Edits to a minibinder for a DNA methyltransferase

The target is methylated-DNA--protein-cysteine methyltransferase.

Target sequence: MTDPTDPTDPTDPTDPTGTLWTTLDSPLGTLLLRGEDDGTGRTLLTAVTAPGQKGAPAVPPPVRNHAPERFAAAAEQLTAYFAGELTAFSLPLAPTGTAFRQRIWQALDDIPYGTTVTYGQLAAAAGESPLAVRAVGGAVGANPLLVVRPCHRVIGANGSLTGFAAGVERKRMLLALESGAAGPLGALF

Starting binder sequence: MLKELLDRLSKKVEKIFPVRSPKNPKKIRLYWIFLPNGDFFIFPGDLSEEEVEKKIEKILEYLEKQ

Computed backbone of the complex, before any changes:
């Protein structure tokens, strides 16, 4: 019998006992990976966050839910990505969000590795009116799956890097990796 | 080896983060190198430690002249 107010109920949305997690060291800092069992023993990835970023959890996840083995595929793909060896993720995902946000996040997947689009181009690609561009930007900034869903590939029409949940510096790092640049000064050496 | 490189450069770089291939964890694929001013560099992993150090020294010389 499940009770939605019971903090130990795995189906209660306020109960952390249903959320699996691990960490992964990375050039962006120690990433927090969170996921859920889909009922068959498969892990659905629900969040990837960098330290201190917008949307990172305020409290540490419960130790009892620490399950690094459940994230082996995600950890391998993220490691390969930061090694420059992976250009597209293939992982089961279940981010939480409105239908509008889910459409925007899915449109991110179509932005090719090593390329960028503007917020207006993303809006159009997602079937949204130009009047929705501010709302599209809000959805991009709310992406719970850092790196795995490539919100870092969305830039302002003037080239601005703002609007990225993990901050401008981390966005610049991901774009540099994908372009093959050695960093801001790499062209000099 | 990497510890010795880091010790020699510890006052000049913020962090050196080697990224290894998941299928061959003995092989460094990329070095991510962070400077205290917030700049970073990504070098190929097949560079020797001496080559990495030489490149970092050239970058720091350039920055001193700015």
């Amino acid at each position: 019998m499940t009770d939605p107010t019971d903090p130990t109920d795995p189906t209660d949305p306020t109960d952390p006992t249903g959320t699996l997690w691990t960490t992964l060291d990375s050039p962006l800092g120690t990433l927090l990976l969170r996921g859920e069992d889909d009922g068959t023993g498969r892990t659905l990835l629900t969040a990837v966050t960098a330290p201190g970023q917008k949307g990172a959890p305020a409290v540490p996840p419960p130790v009892r839910n620490h399950a690094p083995e459940r994230f082996a595929a995600a950890a391998e793909q993220l490691t390969a990505y930061f090694a420059g060896e992976l250009t597209a993720f293939s992982l089961p995902l279940a981010p939480t969000g409105t239908a509008f946000r889910q459409r925007i996040w899915q449109a991110l997947d179509d932005i090719p590795y090593g390329t960028t689009v503007t917020y207006g181009q993303l809006a159009a690609a997602a079937g949204e009116s130009p009047l929705a561009v501010r709302a599209v930007g809000g959805a991009v900034g709310a992406n719970p799956l850092l790196v795995v869903r490539p919100c870092h590939r969305v830039i302002g029409a003037n080239g601005s890097l703002t609007g990225f949940a993990a901050g401008v510096e981390r966005k610049r790092m991901l774009l540099a990796l994908e372009s093959g640049a050695a960093g801001p000064l790499g062209a000099l050496f | 080896m990497l510890k010795e490189l880091l010790d020699r450069l510890s006052k000049k770089v913020e962090k050196i983060f080697p990224v290894r291939s998941p299928k061959n964890p003995k092989k460094i694929r990329l070095y991510w190198i962070f400077l205290p001013n917030g700049d970073f560099f990504i070098f190929p992993g097949d560079l020797s430690e001496e080559e990495v150090e030489k490149k970092i020294e050239k970058i720091l010389e350039y920055l001193e002249k700015q």

Every structure and every effect on binding described here is a computational prediction, not a measurement.

1. Does Val19→Phe + Leu30→Phe disrupt the binder's association with the target? Prediction: Yes, severely. In the starting binder, Val19 on the first strand rests against the target's Phe82 and Ala83, and Leu30 on the second strand also meets Ala83. The mutant cannot be placed reliably on the target. Two added rings may be too bulky for this patch, though either could be responsible. The starting design remains the parent sequence, on which the next mutant is built.

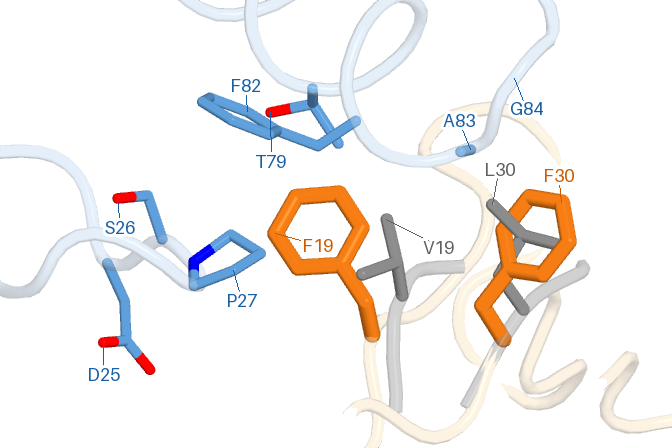
Val19→Phe + Leu30→Phe near target Pro27, Phe82 and Ala83, with old side chains gray, new ones orange and target residues blue. Throughout, dashed lines are the polar contacts of just the one model drawn; some don't hold up in repeat predictions, and the text doesn't count them.

2. What's the binding verdict on Phe17→Arg + Arg20→Val? Prediction: Unfavorable, with weaker binding. On the binder's first strand, Phe17 lies across target Asp25, Ser26 and Pro27. Arginine adds a hydrogen bond to the Ser26 backbone but gives up Asp25, while binder position 20 only grazes the target with either side chain. The new bond may be poor compensation for a flat ring, but the two edits are not separated here. Neither is kept.

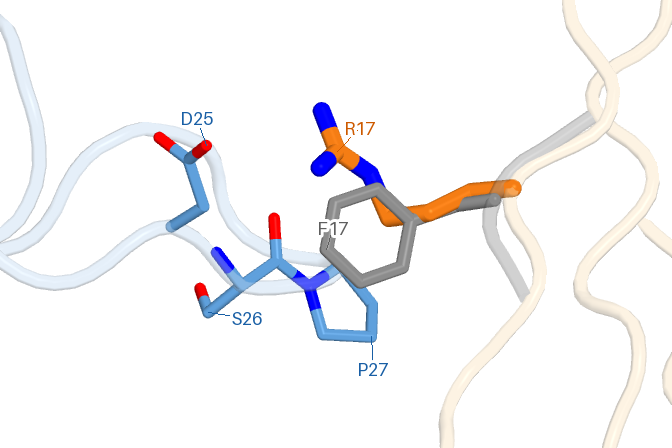
Phe17→Arg beside target Asp25, Ser26 and Pro27.

3. With Trp32→Tyr + Lys55→Tyr, would the binder hold the target more firmly? Prediction: Yes, more firmly. On the second strand, Tyr32 preserves tryptophan's contacts with target Pro27 and Met173 and its hydrogen bond to the Phe82 backbone, while packing against Phe82 in place of Leu177. On the binder's second helix, Lys55 only brushes target Phe189, whereas Tyr55 settles against Leu188. Both rings plausibly suit these nonpolar surfaces, so neither gets sole credit. Both edits enter the parent sequence.

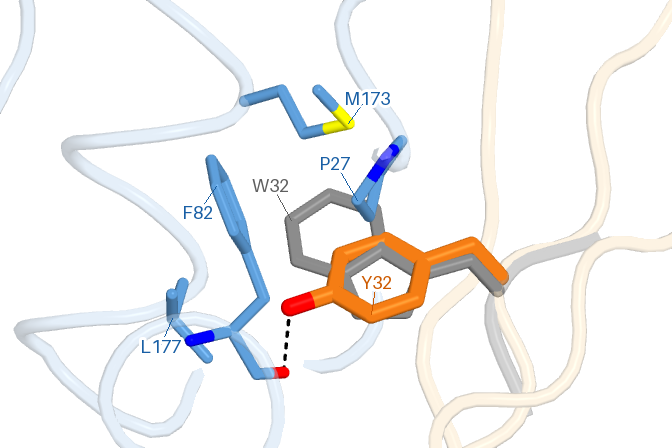
Trp32→Tyr among target Pro27, Phe82, Met173 and Leu177.

4. Does Tyr55→Trp disrupt association with the target? Prediction: No, association is essentially unaffected. The larger ring keeps the contact with target Leu188 and also reaches Ala182. Either aromatic residue seems to serve at this helix position, and the extra contact brings no evident benefit. The parent sequence keeps Tyr55.

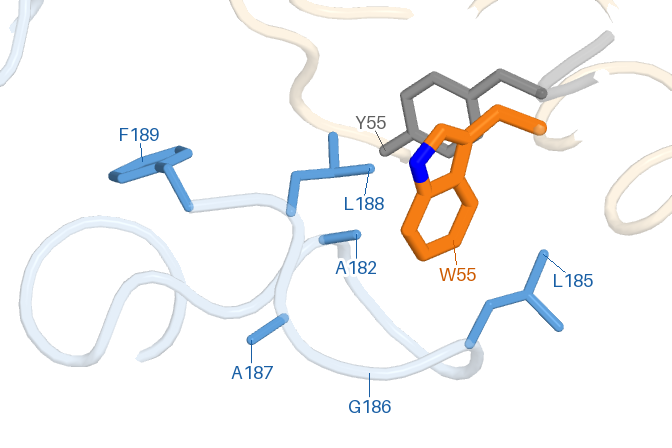
Tyr55→Trp near target Ala182, Leu188 and Phe189.

5. What's the verdict on Arg20→Leu? Prediction: Unfavorable, with weaker binding. Both side chains on this first-strand position make only glancing contact with target Thr79 and Ala83, so the contacts do not explain the loss. A largely exposed site may simply suit a polar residue better. Arg20 stays.

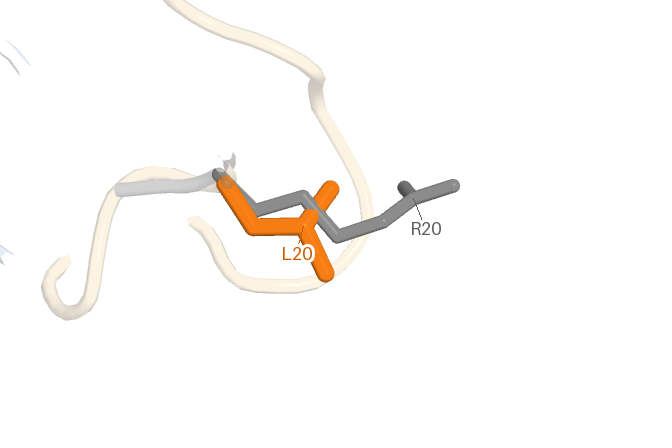
Arg20→Leu on the binder, with no target residue close enough to be drawn.

6. Would Phe40→Asp + Tyr62→Ile give the binder a firmer hold? Prediction: No, a far weaker one. In the parent sequence, Phe40 on the third strand sits against Arg172, Met173 and Ala176 of a target helix, and Tyr62 on the binder's second helix meets target Pro184 and Leu185. No dependable bound arrangement emerges for the mutant. Putting a small, charged aspartate on a largely nonpolar patch is a likely cost, although losing the tyrosine may matter too. Both edits are dropped.

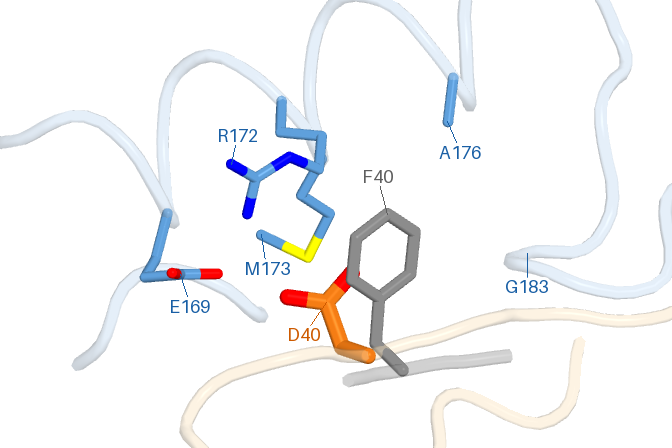
Phe40→Asp laid onto the parent's pose, near target Glu169, Arg172, Met173 and Ala176.

7. Does Arg29→His disrupt the binder's association? Prediction: Yes, severely. Arg29 on the second strand lies against target Ala83 and Glu85 and forms a salt bridge with the glutamate. Histidine still touches both, but its hydrogen bond goes to the Ala83 backbone. Losing this position's polar link to Glu85 is a plausible cause of the decline. The parent sequence retains Arg29.

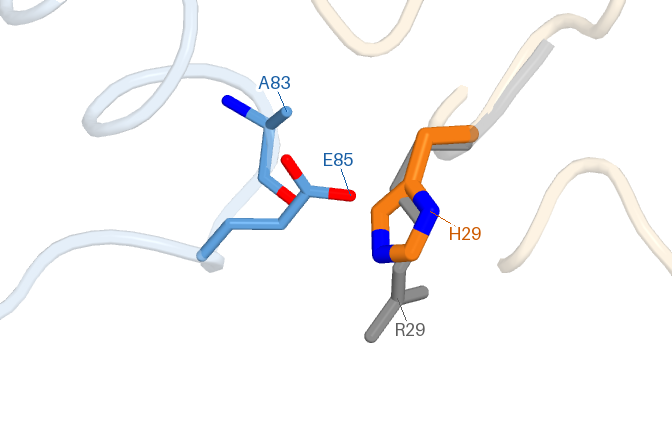
Arg29→His beside target Ala83 and Glu85.

8. What's the binding verdict on Leu30→Arg + Phe40→Arg? Prediction: Strongly unfavorable, with much weaker binding. Binder position 30 still meets target Ala83, but Arg40 keeps only Met173, losing Arg172 and Ala176. The binder shifts, and its Ile42 loses a backbone hydrogen bond to target Ala182. A positive charge may be unwelcome near target Arg172, though the edit at position 30 could share the blame. Neither is carried forward.

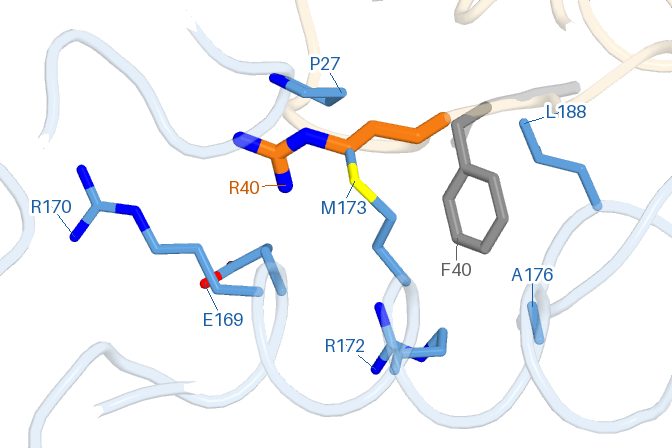
Phe40→Arg near target Glu169, Arg172, Met173 and Ala176.

9. With Arg29→Asn, would the binder hold on more firmly? Prediction: No, about as firmly as before. Asparagine maintains the packing against target Ala83 and Glu85 and replaces the salt bridge with a hydrogen bond to Glu85. Set beside the histidine mutant, this suggests that a polar bond to the glutamate matters more than a positive charge. Arg29 remains in place.

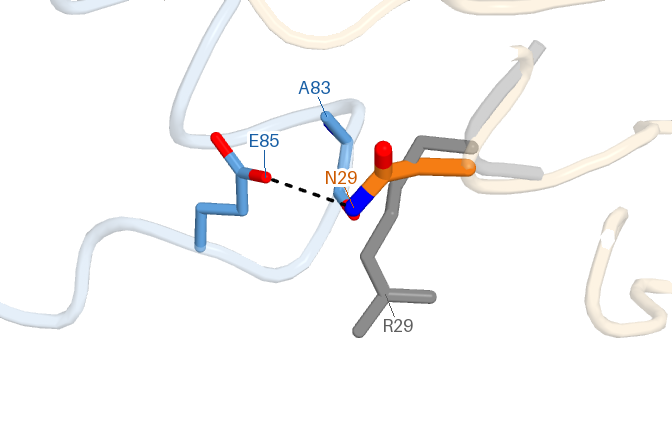
Arg29→Asn beside target Ala83 and Glu85.

10. Does Lys15→Arg + Val19→Ala disrupt association? Prediction: No, association is promoted. Both edits lie on the binder's first strand. Lys15 has no lasting contact, whereas arginine, with its several hydrogen bond donors, bonds to the backbone of target Ser26 and Pro27. Ala19 keeps target Ala83 but gives up valine's packing against Pro27 and Phe82. The new bonds are an appealing explanation, yet the smaller residue could also help the strand settle. Both edits join the parent sequence.

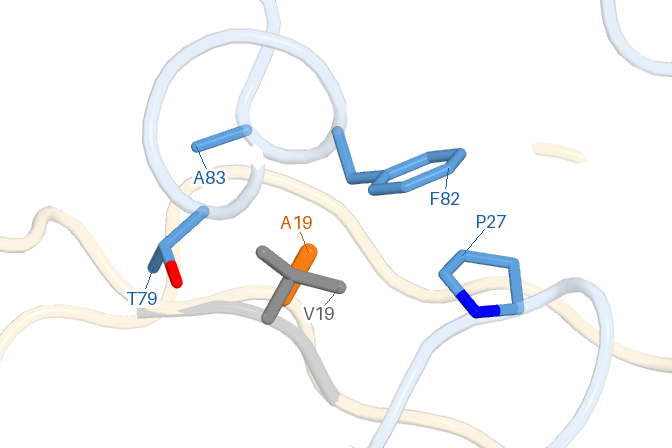
Val19→Ala near target Pro27, Thr79, Phe82 and Ala83.

11. What's the verdict on Ser21→Asn? Prediction: Unfavorable, with weaker binding. Ser21, in the loop after the binder's first strand, forms a hydrogen bond with target Glu85. Asparagine retains that bond and adds packing against the same residue, so no lost contact accounts for the result. Perhaps the loop accommodates the shorter side chain more comfortably. Ser21 is kept.

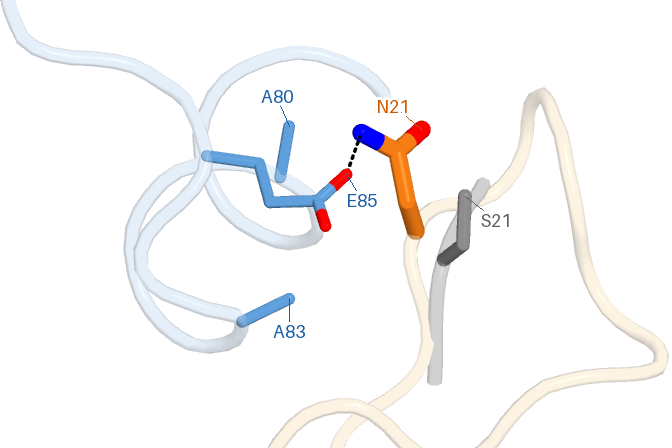
Ser21→Asn near target Ala80, Ala83 and Glu85.

12. Would Tyr32→Gln make the binder grip more firmly? Prediction: No, much less firmly. Glutamine still bonds to the backbone of target Phe82 and touches Pro27 and Met173, but it no longer packs against Phe82. The hydrogen bond alone is apparently insufficient, and a broad aromatic ring probably fills this nonpolar site better than a flexible amide. Tyr32 stays.

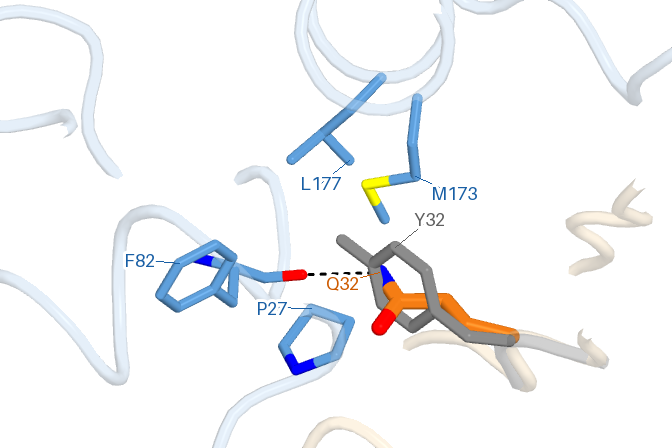
Tyr32→Gln among target Pro27, Phe82, Met173 and Leu177.

13. Does Ser48→Pro disrupt the binder's association with the target? Prediction: No, association is promoted. Position 48 sits in the loop before the binder's second helix, and neither residue makes sustained contact with the target. Elsewhere, binder Asp39 gains a contact with target Leu185. Proline may stiffen the loop in a useful shape, but the contacts offer no direct explanation. Pro48 becomes part of the parent sequence.

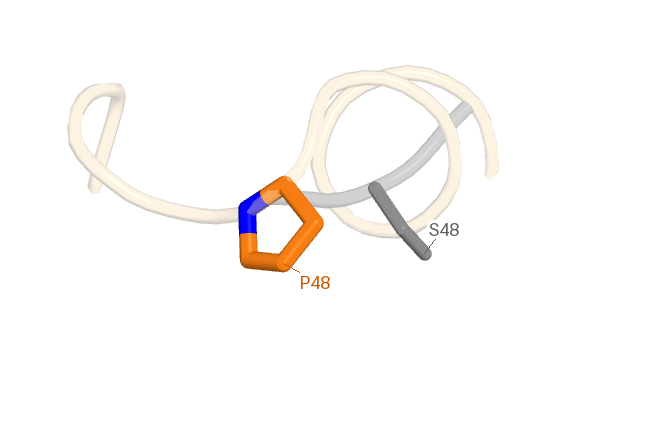
Ser48→Pro on the binder, with no target residue near enough to be shown.

14. What's the binding verdict on Ala19→Val + Tyr32→Trp? Prediction: Unfavorable, with weaker binding. Both edits restore starting residues. Valine presses on target Phe82 and Ala83, which alanine now only skims, and tryptophan trades packing against Phe82 for Leu177. Binder Ile42 loses both its contact with target Met173 and its backbone bond to Ala182. The bulkier pair may nudge the third strand out of position, although their separate effects are unknown. Ala19 and Tyr32 remain.

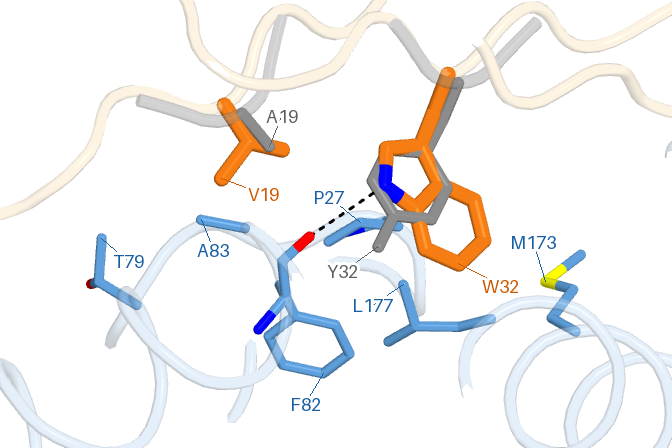
Ala19→Val + Tyr32→Trp near target Pro27, Phe82, Ala83, Met173 and Leu177.

15. With Phe17→Leu, would the binder hold the target more firmly? Prediction: No, less firmly. Phenylalanine spans target Asp25, Ser26 and Pro27, while leucine reaches only Pro27. Among other rearrangements, binder Arg15 loses its bond to the Pro27 backbone. Being hydrophobic seems not to be enough here, and the ring's flat face probably matters. The parent sequence keeps Phe17.

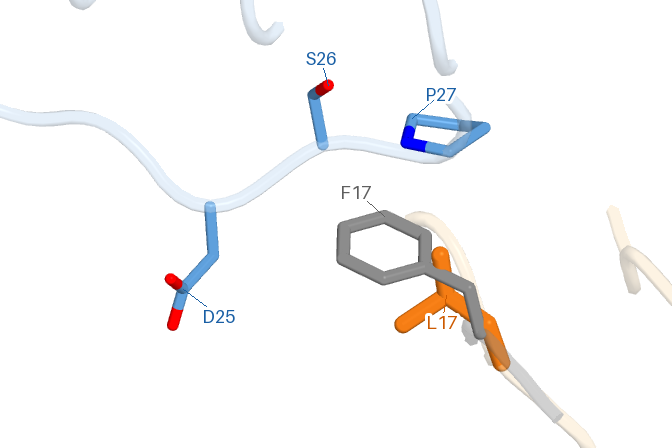
Phe17→Leu beside target Asp25, Ser26 and Pro27.

16. Does Arg20→Phe + Ser21→Glu disrupt association? Prediction: Yes, severely. Binder position 20 stays at the fringe of target Thr79 and Ala83, but Glu21 replaces serine's hydrogen bond to target Glu85 with a nearby negative charge. Repulsion is a likely contributor. Removing Arg20 may add to the damage, since leucine there is unfavorable on its own. Both edits are discarded.

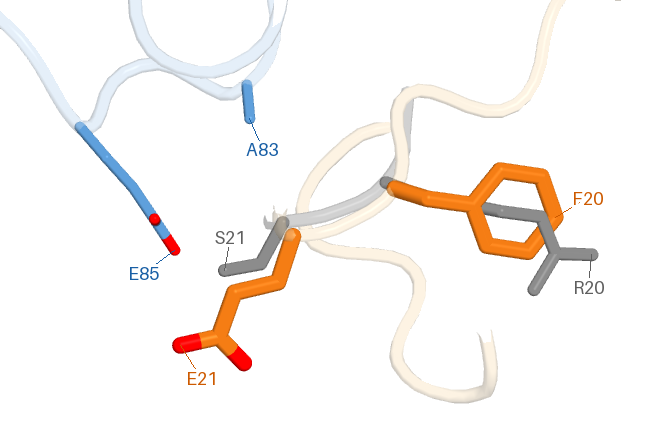
Arg20→Phe + Ser21→Glu near target Ala83 and Glu85.

17. What's the verdict on Phe41→Trp? Prediction: Indifferent, with no real change in binding. Phe41 on the third strand nestles among target Leu185, Leu188 and Phe189. Tryptophan keeps only Leu185 but adds a hydrogen bond to its backbone. Nearby, binder Pro44 gains contact with target Ala182 as binder Ile42 loses its backbone bond to that residue. Gains and losses appear to cancel, and Phe41 stays.

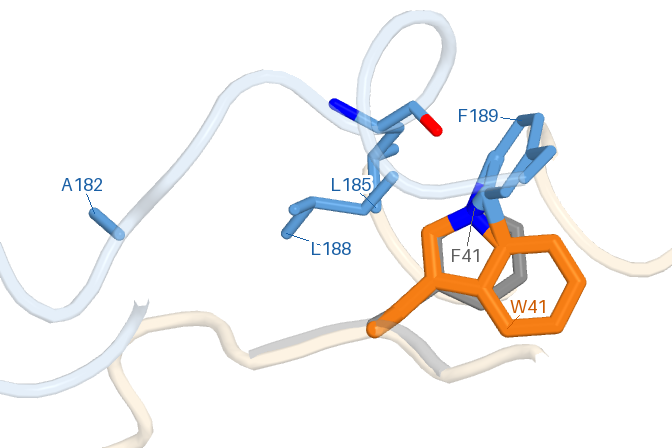
Phe41→Trp near target Ala182, Leu185, Leu188 and Phe189.

The best design overall is mutant 13, which carries Lys15→Arg + Val19→Ala + Trp32→Tyr + Ser48→Pro + Lys55→Tyr and is predicted to bind far better than the starting design.

Final sequence: MLKELLDRLSKKVERIFPARSPKNPKKIRLYYIFLPNGDFFIFPGDLPEEEVEKYIEKILEYLEKQ

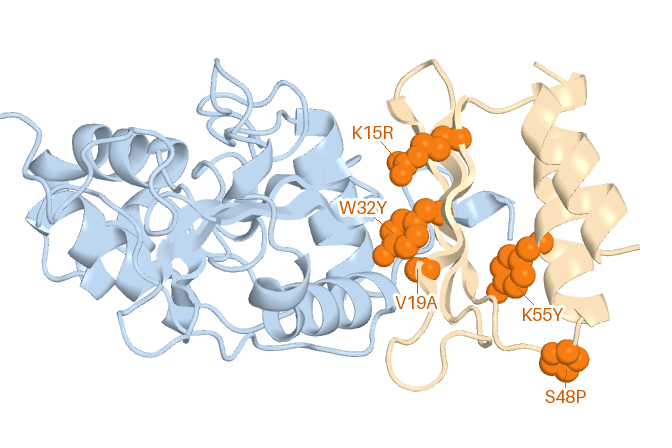
The whole final complex, with the target pale blue, the binder pale orange and side chains that differ from the start as orange spheres.

So what does this target want from a binder? The predictions favor aromatic rings on the binder's strands: Phe17 across the target's Asp25 to Pro27, Tyr32 against Pro27, Phe82 and Met173, and probably Phe40 against the target helix around Met173. Binder Phe41, Tyr55 and Tyr62 cover the target's nonpolar tail at Leu185, Leu188 and Phe189, with tryptophan tolerated at binder position 41 or 55.

Around that core, the favored design bonds Arg15 to the backbone of target Ser26 and Pro27, and the Ile42 backbone to target Ala182. Target Glu85 is best served by a small serine at binder position 21 and arginine or asparagine at 29. Proline is favored at binder position 48, away from the interface, and alanine at 19 accompanies a gain without being tested alone.

The predictions argue against replacing the rings at binder positions 17 and 32, and against a hydrophobic residue at 20, asparagine at 21 or histidine at 29. From paired edits, and so less certainly, they also discourage added bulk at 19 and 30, either charge at 40, and a negative charge facing target Glu85.